Biochemist: The target is a type II toxin-antitoxin system HicB family antitoxin from Euryarchaeota.

Target sequence: MEYRIRLKKGRDGYYVAQCLEVPGAISQGRTKAEALRNAKEALQLVLEVLREDARKGEVARVRVNA

Starting antibody Fv: VH: EVQLVQSGAEVKKPGESLKISCKGSGYNFALSIMGWVRQMPGKGLEWMGIIDPYASATRYSPSFQGQVTISADKSISTAYLQWSSLKASDTAMYYCARRLNGDSDKSFWGQGTLVTVSS VL: DIVMTQSPDSLAVSLGERATINCKSSQSLFSSDDNENLLAWYQQKPGQPPKLLIYWASRRGSGVPDRFSGSGSGTDFTLTISSLQAEDVAVYYCQQYLSLIATFGQGTKVEIK

Predicted structure:
């Protein structure tokens, strides 16, 4: 699955990278490439935790109309 | 300047609880994955687990899953390593460290916390 | 988990001579996203935390002397100290950081012969 990362330059000159679909996946870097790489690692960690949590319980599917 | 400063050495008895700390400064603590490394006396380095402080997301190495708790309080830029019941085999040096990623040309480690567990 | 195996466990080398340490991983460390091998080398002296020497298998860390070089790809990697100095007496570790939980080799102790 492909995810979208928002890149934005912060006040200290660092780039902040945040996953749009998984907002808890956020990081920073001195360059856009570094920030994107770091955000990808943060996203991977968050997704692993979410998958592990899903194995511990019942999963239901819902459809959302927005 | 990036710094990781750990709490002081501990001398404990088996069965006691312990929580040691690692305070990060000079960087955005919440946005950096970090974790804990164990080094038993005369032995090598072992990652115990990592935490993303922003998401409060943790991942443990299999041999440490269920043995320790890793947590963080991003409001005070501090990570923790915690045992509910220490064993003599927990005697080791414990380092906090930022996860090495990508093109990082430096690594950042705390000074270490020596934990001694003896009867 | 990715298993990292170093050889030798210990190494004695005369001052000014070449020291060579090998590291093998149980699976490839190549990242297609980075187009790099995610392998690092660390130096650890007694009572100190490890210090980064090499990242991306072959790039020297900040402030690391030119006598330290890394090479290799895939599953086989080498740290070379071209001319051993007295201050290079330490334990050396390879580390993979391809997976989120990094793993270290068992370490190689380097001594003056």
């Amino acid at each position: 699955m492909e995810y979208r990362i928002r890149l934005k330059k912060g006040r200290d000159g660092y780039y902040v990278a945040q996953c749009l679909e998984v907002p808890g996946a956020i990081s920073q870097g001195r360059t856009k490439a570094e920030a994107l790489r770091n955000a990808k690692e943060a996203l991977q960690l968050v997704l692993e935790v979410l998958r592990e949590d899903a194995r511990k319980g019942e999963v239901a599917r819902v459809r959302v109309n927005a | 300047e990036v710094q990781l400063v750990q709490s002081g050495a501990e001398v404990k008895k088996p069965g006691e609880s312990l929580k040691i700390s690692c305070k990060g400064s000079g960087y955005n603590f919440a946005l950096s994955i970090m974790g804990w490394v164990r080094q038993m006396p005369g032995k090598g380095l072992e990652w115990m687990g990592i935490i993303d402080p922003y998401a409060s997301a943790t991942r443990y190495s299999p041999s440490f899953q269920g043995q320790v708790t890793i947590s963080a309080d991003k409001s005070i830029s501090t990570a923790y390593l915690q045992w509910s019941s220490l064993k003599a085999s927990d005697t080791a040096m414990y380092y906090c460290a930022r996860r090495l990623n990508g093109d990082s040309d430096k690594s950042f480690w705390g000074q270490g916390t020596l934990v001694t567990v003896s009867s | 988990d990715i298993v990292m195996t170093q050889s030798p466990d210990s190494l004695a080398v005369s001052l000014g001579e070449r020291a060579t340490i090998n590291c093998k991983s149980s699976q490839s460390l190549f990242s297609s996203d980075d187009n790099e091998n995610l392998l690092a080398w660390y130096q650890q002296k007694p009572g100190q935390p490890p210090k980064l020497l090499i990242y991306w298998a072959s790039r020297r860390g900040s402030g690391v002397p030119d006598r330290f070089s890394g090479s290799g790809s895939g599953t086989d990697f080498t740290l070379t100290i071209s001319s051993l100095q007295a201050e290079d007496v330490a334990v050396y570790y390879c580390q993979q950081y391809l997976s989120l939980i990094a793993t270290f080799g068992q370490g190689t102790k380097v001594e003056i012969k």

Structural biologist: The structures and binding outcomes here are all predictions, with no experimental measurements behind them.

Biochemist: I number each chain sequentially, with H: and L: for the antibody's heavy and light chains and no prefix for the target. Does H:Thr58Ile give better affinity than the starting design has?

Structural biologist: Yes, better predicted affinity, so it becomes the running best. In CDR-H2, threonine grazes the target's helical Leu45 and Val49, while isoleucine grazes only Val49. Elsewhere, H:Asn101 gains packing against Asn38, and L:Asp34 against Arg37. A nonpolar side chain may suit this hydrophobic neighbourhood, but its faint contact hardly explains the gain.

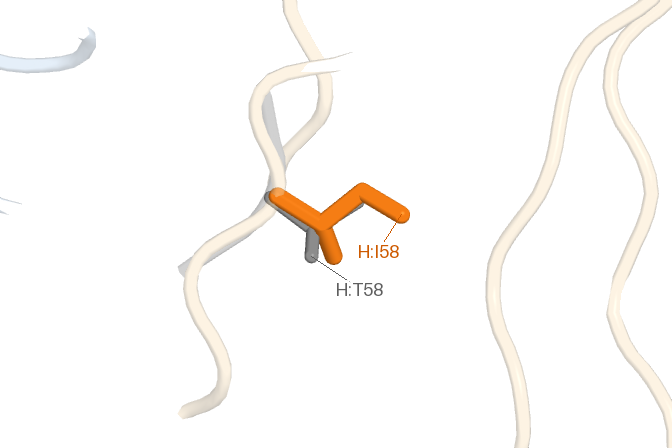
H:Thr58Ile, with the old side chain gray and the new one orange; target residues, blue in other close-ups, are too distant to be drawn. Dashes in these pictures mark polar contacts in a single prediction; a bond that most other predictions lack is treated as absent in the text.

Biochemist: True or false: L:Asp34Glu makes it a weaker binder.

Structural biologist: False; predicted binding barely shifts, and the aspartate stays. Either acid at this CDR-L1 position lies against Arg37 and forms a salt bridge with it, so extra length seems to add nothing.

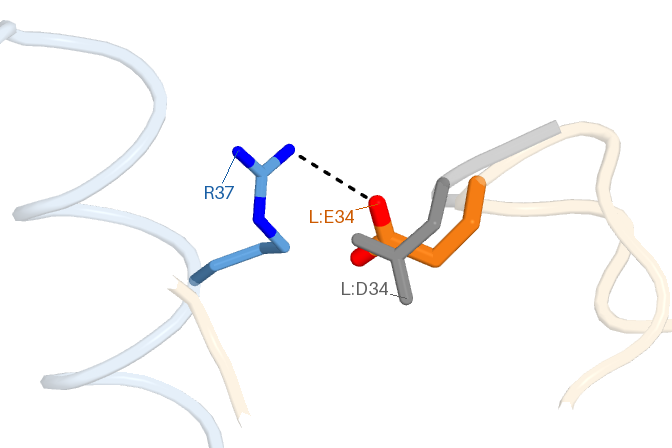
L:Asp34Glu beside target Arg37.

Biochemist: Would you expect H:Asn101Ile + H:Gly102Leu to help engage the target?

Structural biologist: No, modelled engagement seems unaffected, so neither is kept. In CDR-H3, H:Asn101 packs against Asn38, whereas isoleucine only brushes Asn38 and Glu41. Leucine trades glycine's faint contact with Arg37 for one with Glu34. Although H:Arg99 gains packing against Glu41, neither new hydrophobic group settles onto this polar helical surface.

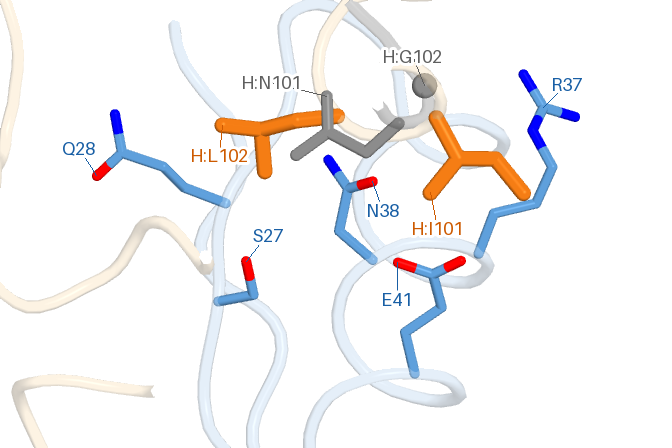
H:Asn101Ile + H:Gly102Leu, with target Arg37, Asn38 and Glu41.

Biochemist: Would H:Leu31Lys be a step backward?

Structural biologist: Yes, predicted binding worsens greatly, and leucine stays. This CDR-H1 leucine rests on the target strand at Ile26, Ser27 and Gln28, with a backbone hydrogen bond to Ser27. Lysine keeps that bond but loses the Gln28 packing, which H:Asn28 picks up. A charged group probably fits poorly where leucine covered the strand.

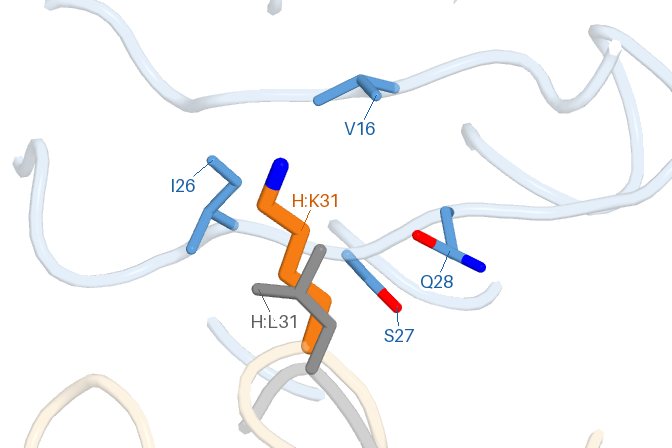
H:Leu31Lys, with target Val16, Ile26, Ser27 and Gln28.

Biochemist: Is H:Asn28Asp + H:Leu31Thr expected to enhance or reduce affinity?

Structural biologist: It is expected to reduce it, so both are dropped. In CDR-H1, aspartate turns a glancing contact with Gln28 into packing and a hydrogen bond. Threonine retains the backbone bond to Ser27 but packs only against Ile26. Reduced strand coverage is a plausible cost, though this step cannot separate the mutations.

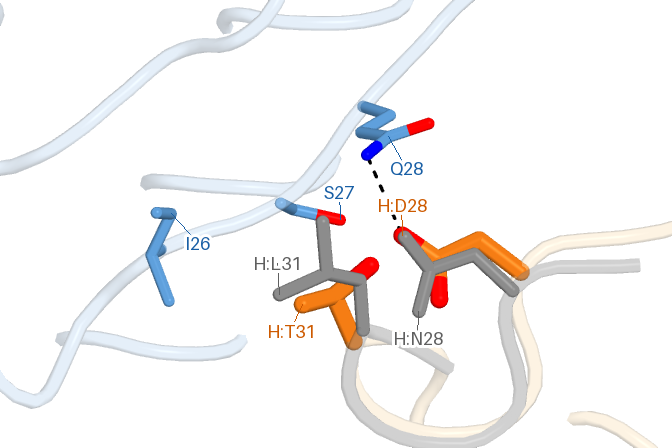
H:Asn28Asp + H:Leu31Thr, with target Ile26, Ser27 and Gln28.

Biochemist: Does H:Asn28Asp + H:Gly102Val give better affinity than the running best has?

Structural biologist: No, poorer computed affinity, and the pair is discarded. Here aspartate merely skims Gln28, as asparagine does, and valine skims Asn38 where glycine skims Arg37. These contacts don't explain the loss. The added charge or the loss of glycine's backbone freedom could contribute.

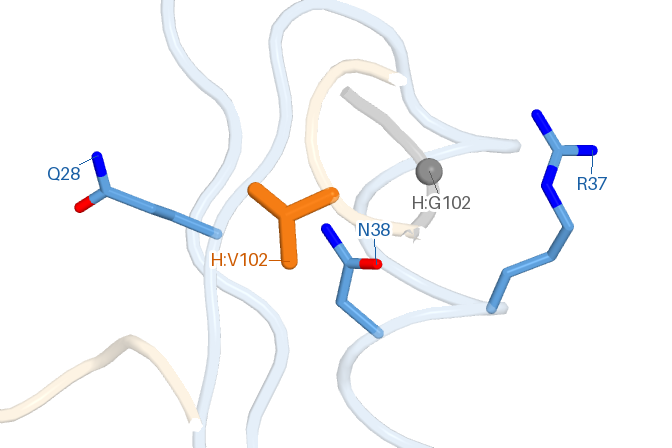
H:Gly102Val, with target Gln28, Arg37 and Asn38.

Biochemist: True or false: H:Asp52Gln + H:Arg99Lys weakens binding.

Structural biologist: False, it is predicted to bind more strongly and becomes the running best. In CDR-H2, aspartate only brushes Gly24, Ala42, Leu45 and Val46. Glutamine, longer and able to donate hydrogen bonds, bonds to the backbone of Gly24 in a loop and Ile26 in the strand. In CDR-H3, lysine preserves arginine's salt bridge to Glu41 and adds packing there.

Nearby, H:Ile33 gains contact with Ala42, and H:Asn101 exchanges its Asn38 packing for Glu41 packing and a bond to Arg37's backbone. Glutamine's new bonds are an attractive explanation, but either mutation could be responsible.

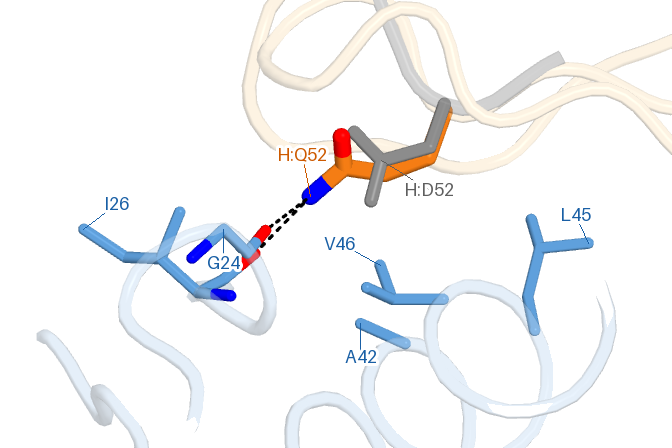
H:Asp52Gln, with target Gly24, Ile26, Ala42, Leu45 and Val46.

Biochemist: Would you expect H:Leu31Gln + H:Ile33Tyr to help engagement?

Structural biologist: No, it is predicted to hinder engagement severely, and neither is kept. In the running best, H:Leu31 covers the strand while H:Ile33, also in CDR-H1, sits against helical Glu41, Ala42 and Leu45. The mutant cannot be placed reliably on the target, so its contacts are unknown. Added polarity at one site or bulk at the other might disrupt the fit.

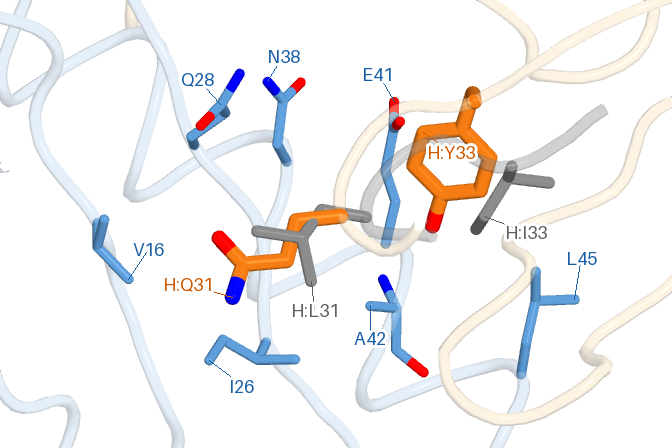
H:Leu31Gln + H:Ile33Tyr, with target Ile26, Gln28, Glu41, Ala42 and Leu45.

Biochemist: Would H:Leu31Tyr + H:Asp105Glu be a step backward?

Structural biologist: No, the prediction is more like standing still, and the running best is unchanged. Tyrosine keeps all of leucine's strand contacts and also reaches Val16, suggesting there is room for an aromatic ring. Neither H:Asp105 nor its replacement in CDR-H3 makes a lasting target contact.

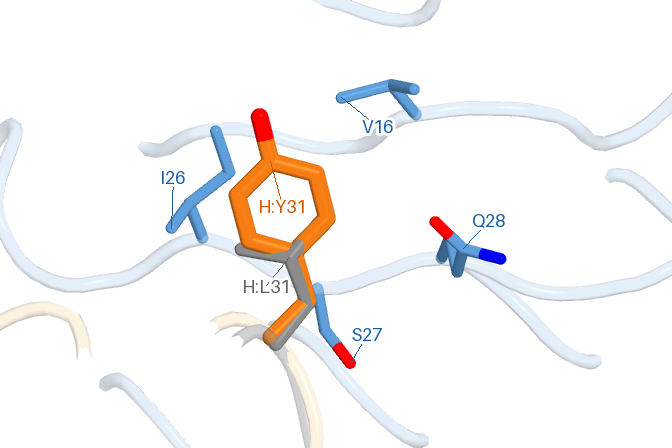
H:Leu31Tyr, with target Val16, Ile26, Ser27 and Gln28.

Biochemist: Is H:Asp105Glu alone expected to enhance or reduce affinity?

Structural biologist: It is expected to do neither, and is left out. Aspartate has no consistent target partner, and glutamate just grazes Arg30. This suggests the tyrosine in the previous step is roughly neutral too.

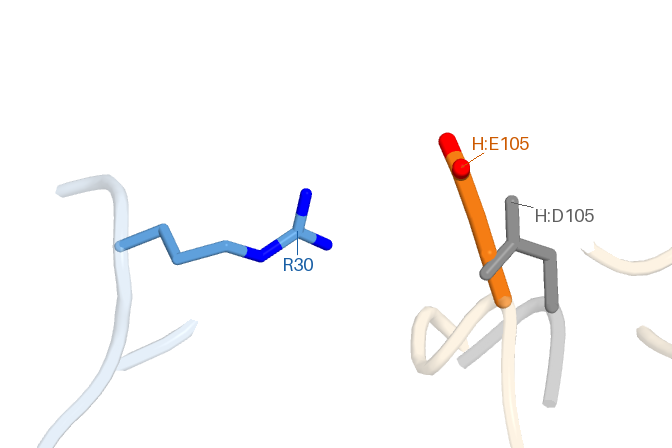
H:Asp105Glu near target Arg30.

Biochemist: Does L:Glu36Lys improve on the running best's affinity?

Structural biologist: No, predicted affinity is about equal, so glutamate stays. Neither side chain at this CDR-L1 position holds a contact with the target, which probably explains why reversing the charge matters so little.

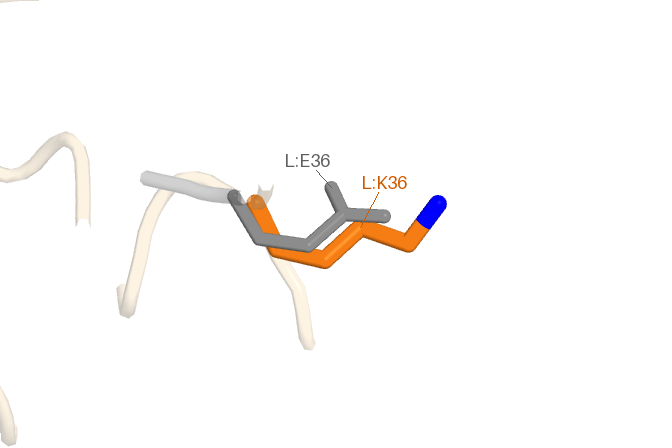
L:Glu36Lys, with no target residue near enough to be drawn.

Biochemist: True or false: H:Tyr54Asn makes a weaker binder.

Structural biologist: True, modelled binding weakens, and tyrosine is retained. Its ring in CDR-H2 lies against Gly24 and Ile26, which the smaller asparagine scarcely reaches. H:Gln52 also loses its bond to Gly24, and H:Ile33 its packing against Ala42. The ring may both cover this patch and steady its neighbours, and new contacts between H:Asn28 and Gln28 apparently cannot compensate.

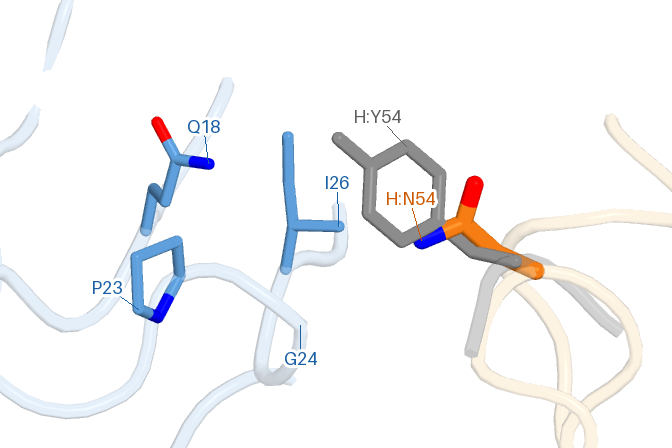
H:Tyr54Asn, with target Gln18, Pro23, Gly24 and Ile26.

Biochemist: Would you expect H:Ala57Lys + H:Arg59Trp to help the binder engage?

Structural biologist: No, it is expected to hinder engagement greatly, so both CDR-H2 mutations are dropped. Alanine nestles against Leu45 and Val46, while lysine shifts to Val46 and Val49. Tryptophan gives up arginine's salt bridge with Glu48 and spreads over Leu45, Glu48, Val49 and Glu52. A charge on the hydrophobic helix face, or excess bulk at either position, may outweigh that broader contact.

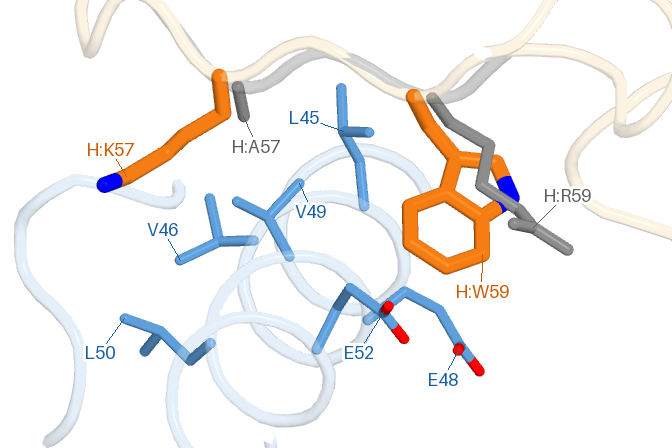
H:Ala57Lys + H:Arg59Trp, with target Leu45, Val46, Glu48, Val49 and Glu52.

Biochemist: Would H:Leu31Ser be a step backward?

Structural biologist: Yes, computed binding worsens sharply, and leucine stays. Serine keeps the backbone bond and packing at Ser27 but lets go of Ile26 and Gln28. Elsewhere, H:Asn28 gains packing against Gln28 and H:Arg59 a salt bridge to Glu52, without rescuing it. Across the variants, this site seems to need a large, mostly nonpolar side chain spanning the strand, as leucine and tyrosine do.

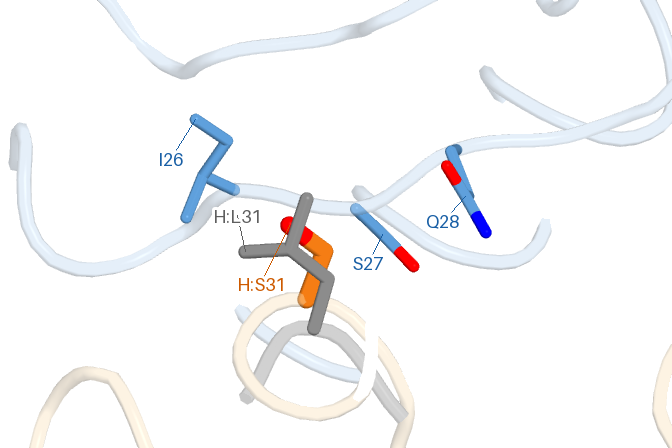
H:Leu31Ser, with target Ile26, Ser27 and Gln28.

Biochemist: Is H:Asn28Thr expected to be affinity-enhancing or affinity-reducing?

Structural biologist: Expected to be neither, so it is not adopted. Threonine hydrogen-bonds to Gln28, which asparagine only brushes. Such a bond may do little more than replace one to water.

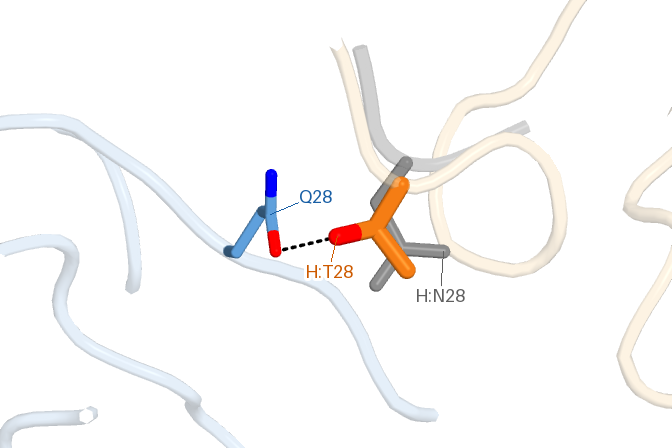
H:Asn28Thr beside target Gln28.

Biochemist: Does H:Gln52Tyr give better affinity than the running best has?

Structural biologist: No, poorer predicted affinity, and glutamine remains. Tyrosine still bonds to the backbone of Gly24 and Ile26, and adds packing against Ala42 and Val46. However, H:Ile33 loses its packing against Ala42, and H:Ala55 against Gly24. The ring may win its contacts by crowding its neighbours.

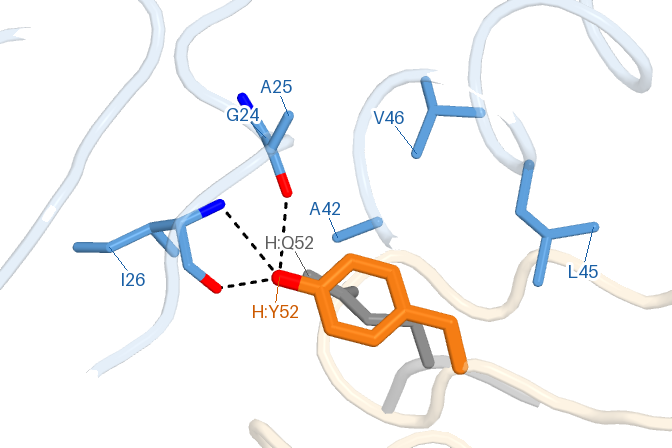
H:Gln52Tyr, with target Gly24, Ile26, Ala42 and Val46.

Biochemist: True or false: H:Arg59Leu weakens binding.

Structural biologist: False, predicted binding strengthens, making this the running best. The salt bridge from CDR-H2 to Glu48 gives way to leucine packing against Leu45 and Glu48, while H:Ile33 loses its Ala42 packing. Compact nonpolar cover on this helix may be worth more than an ion pair that competes with water.

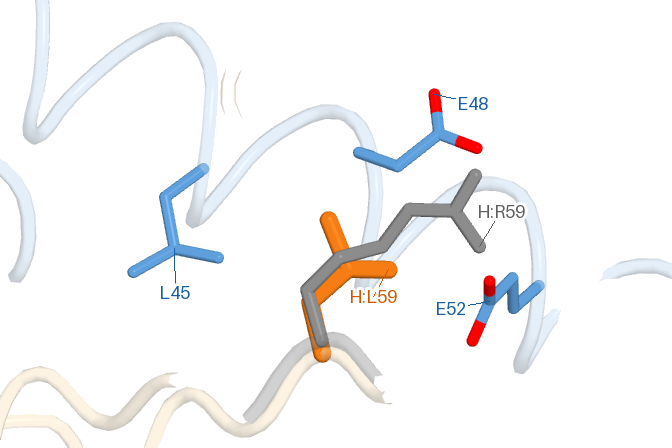
H:Arg59Leu, with target Leu45, Glu48 and Glu52.

Biochemist: Which design is best overall?

Structural biologist: The one carrying H:Thr58Ile + H:Asp52Gln + H:Arg99Lys + H:Arg59Leu. It is predicted to bind far better than the start, and its interface is modelled with confidence.

Final sequence: VH: EVQLVQSGAEVKKPGESLKISCKGSGYNFALSIMGWVRQMPGKGLEWMGIIQPYASAILYSPSFQGQVTISADKSISTAYLQWSSLKASDTAMYYCARKLNGDSDKSFWGQGTLVTVSS VL: DIVMTQSPDSLAVSLGERATINCKSSQSLFSSDDNENLLAWYQQKPGQPPKLLIYWASRRGSGVPDRFSGSGSGTDFTLTISSLQAEDVAVYYCQQYLSLIATFGQGTKVEIK

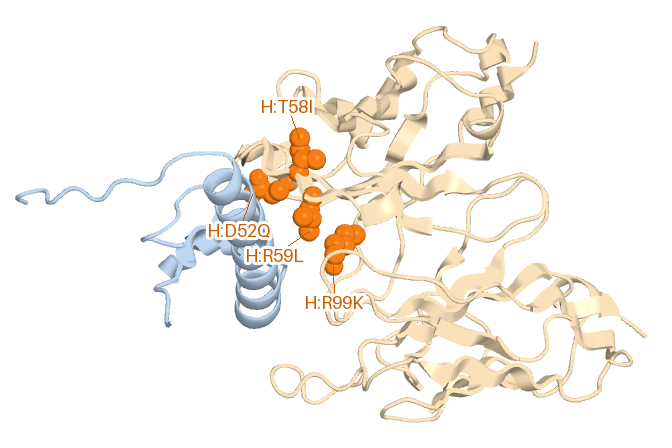
The whole final complex, with the target pale blue, the binder pale orange and side chains that differ from the start as orange spheres.

Biochemist: What does this target want from a binder?

Structural biologist: Along the target's strand and adjoining loop, the predictions favor a large, mostly nonpolar residue like H:Leu31, the ring of H:Tyr54, and a slim partner for backbone hydrogen bonds like H:Gln52. Around helical Leu45, they favor moderate hydrophobic side chains in H:Leu59 and, at the fringe, H:Ile58. H:Ile33, H:Ile50, H:Ala57 and L:Leu100 complete that patch, though no step tests them individually.

The polar stretch of helix is met by H:Lys99 pairing with Glu41, H:Asp103 with Arg37 and L:Asp33 with Lys40, while H:Asn101 bonds to Asn38 and Arg37's backbone. Extra hydrophobic bulk there brings no predicted gain.

The predictions argue against small polar or charged replacements for H:Leu31, shrinking H:Tyr54, putting a ring in place of H:Gln52, and combining charge at H:Ala57 with aromatic bulk at H:Leu59. They favor side chains that fit alongside their neighbours over those that simply touch more of the target.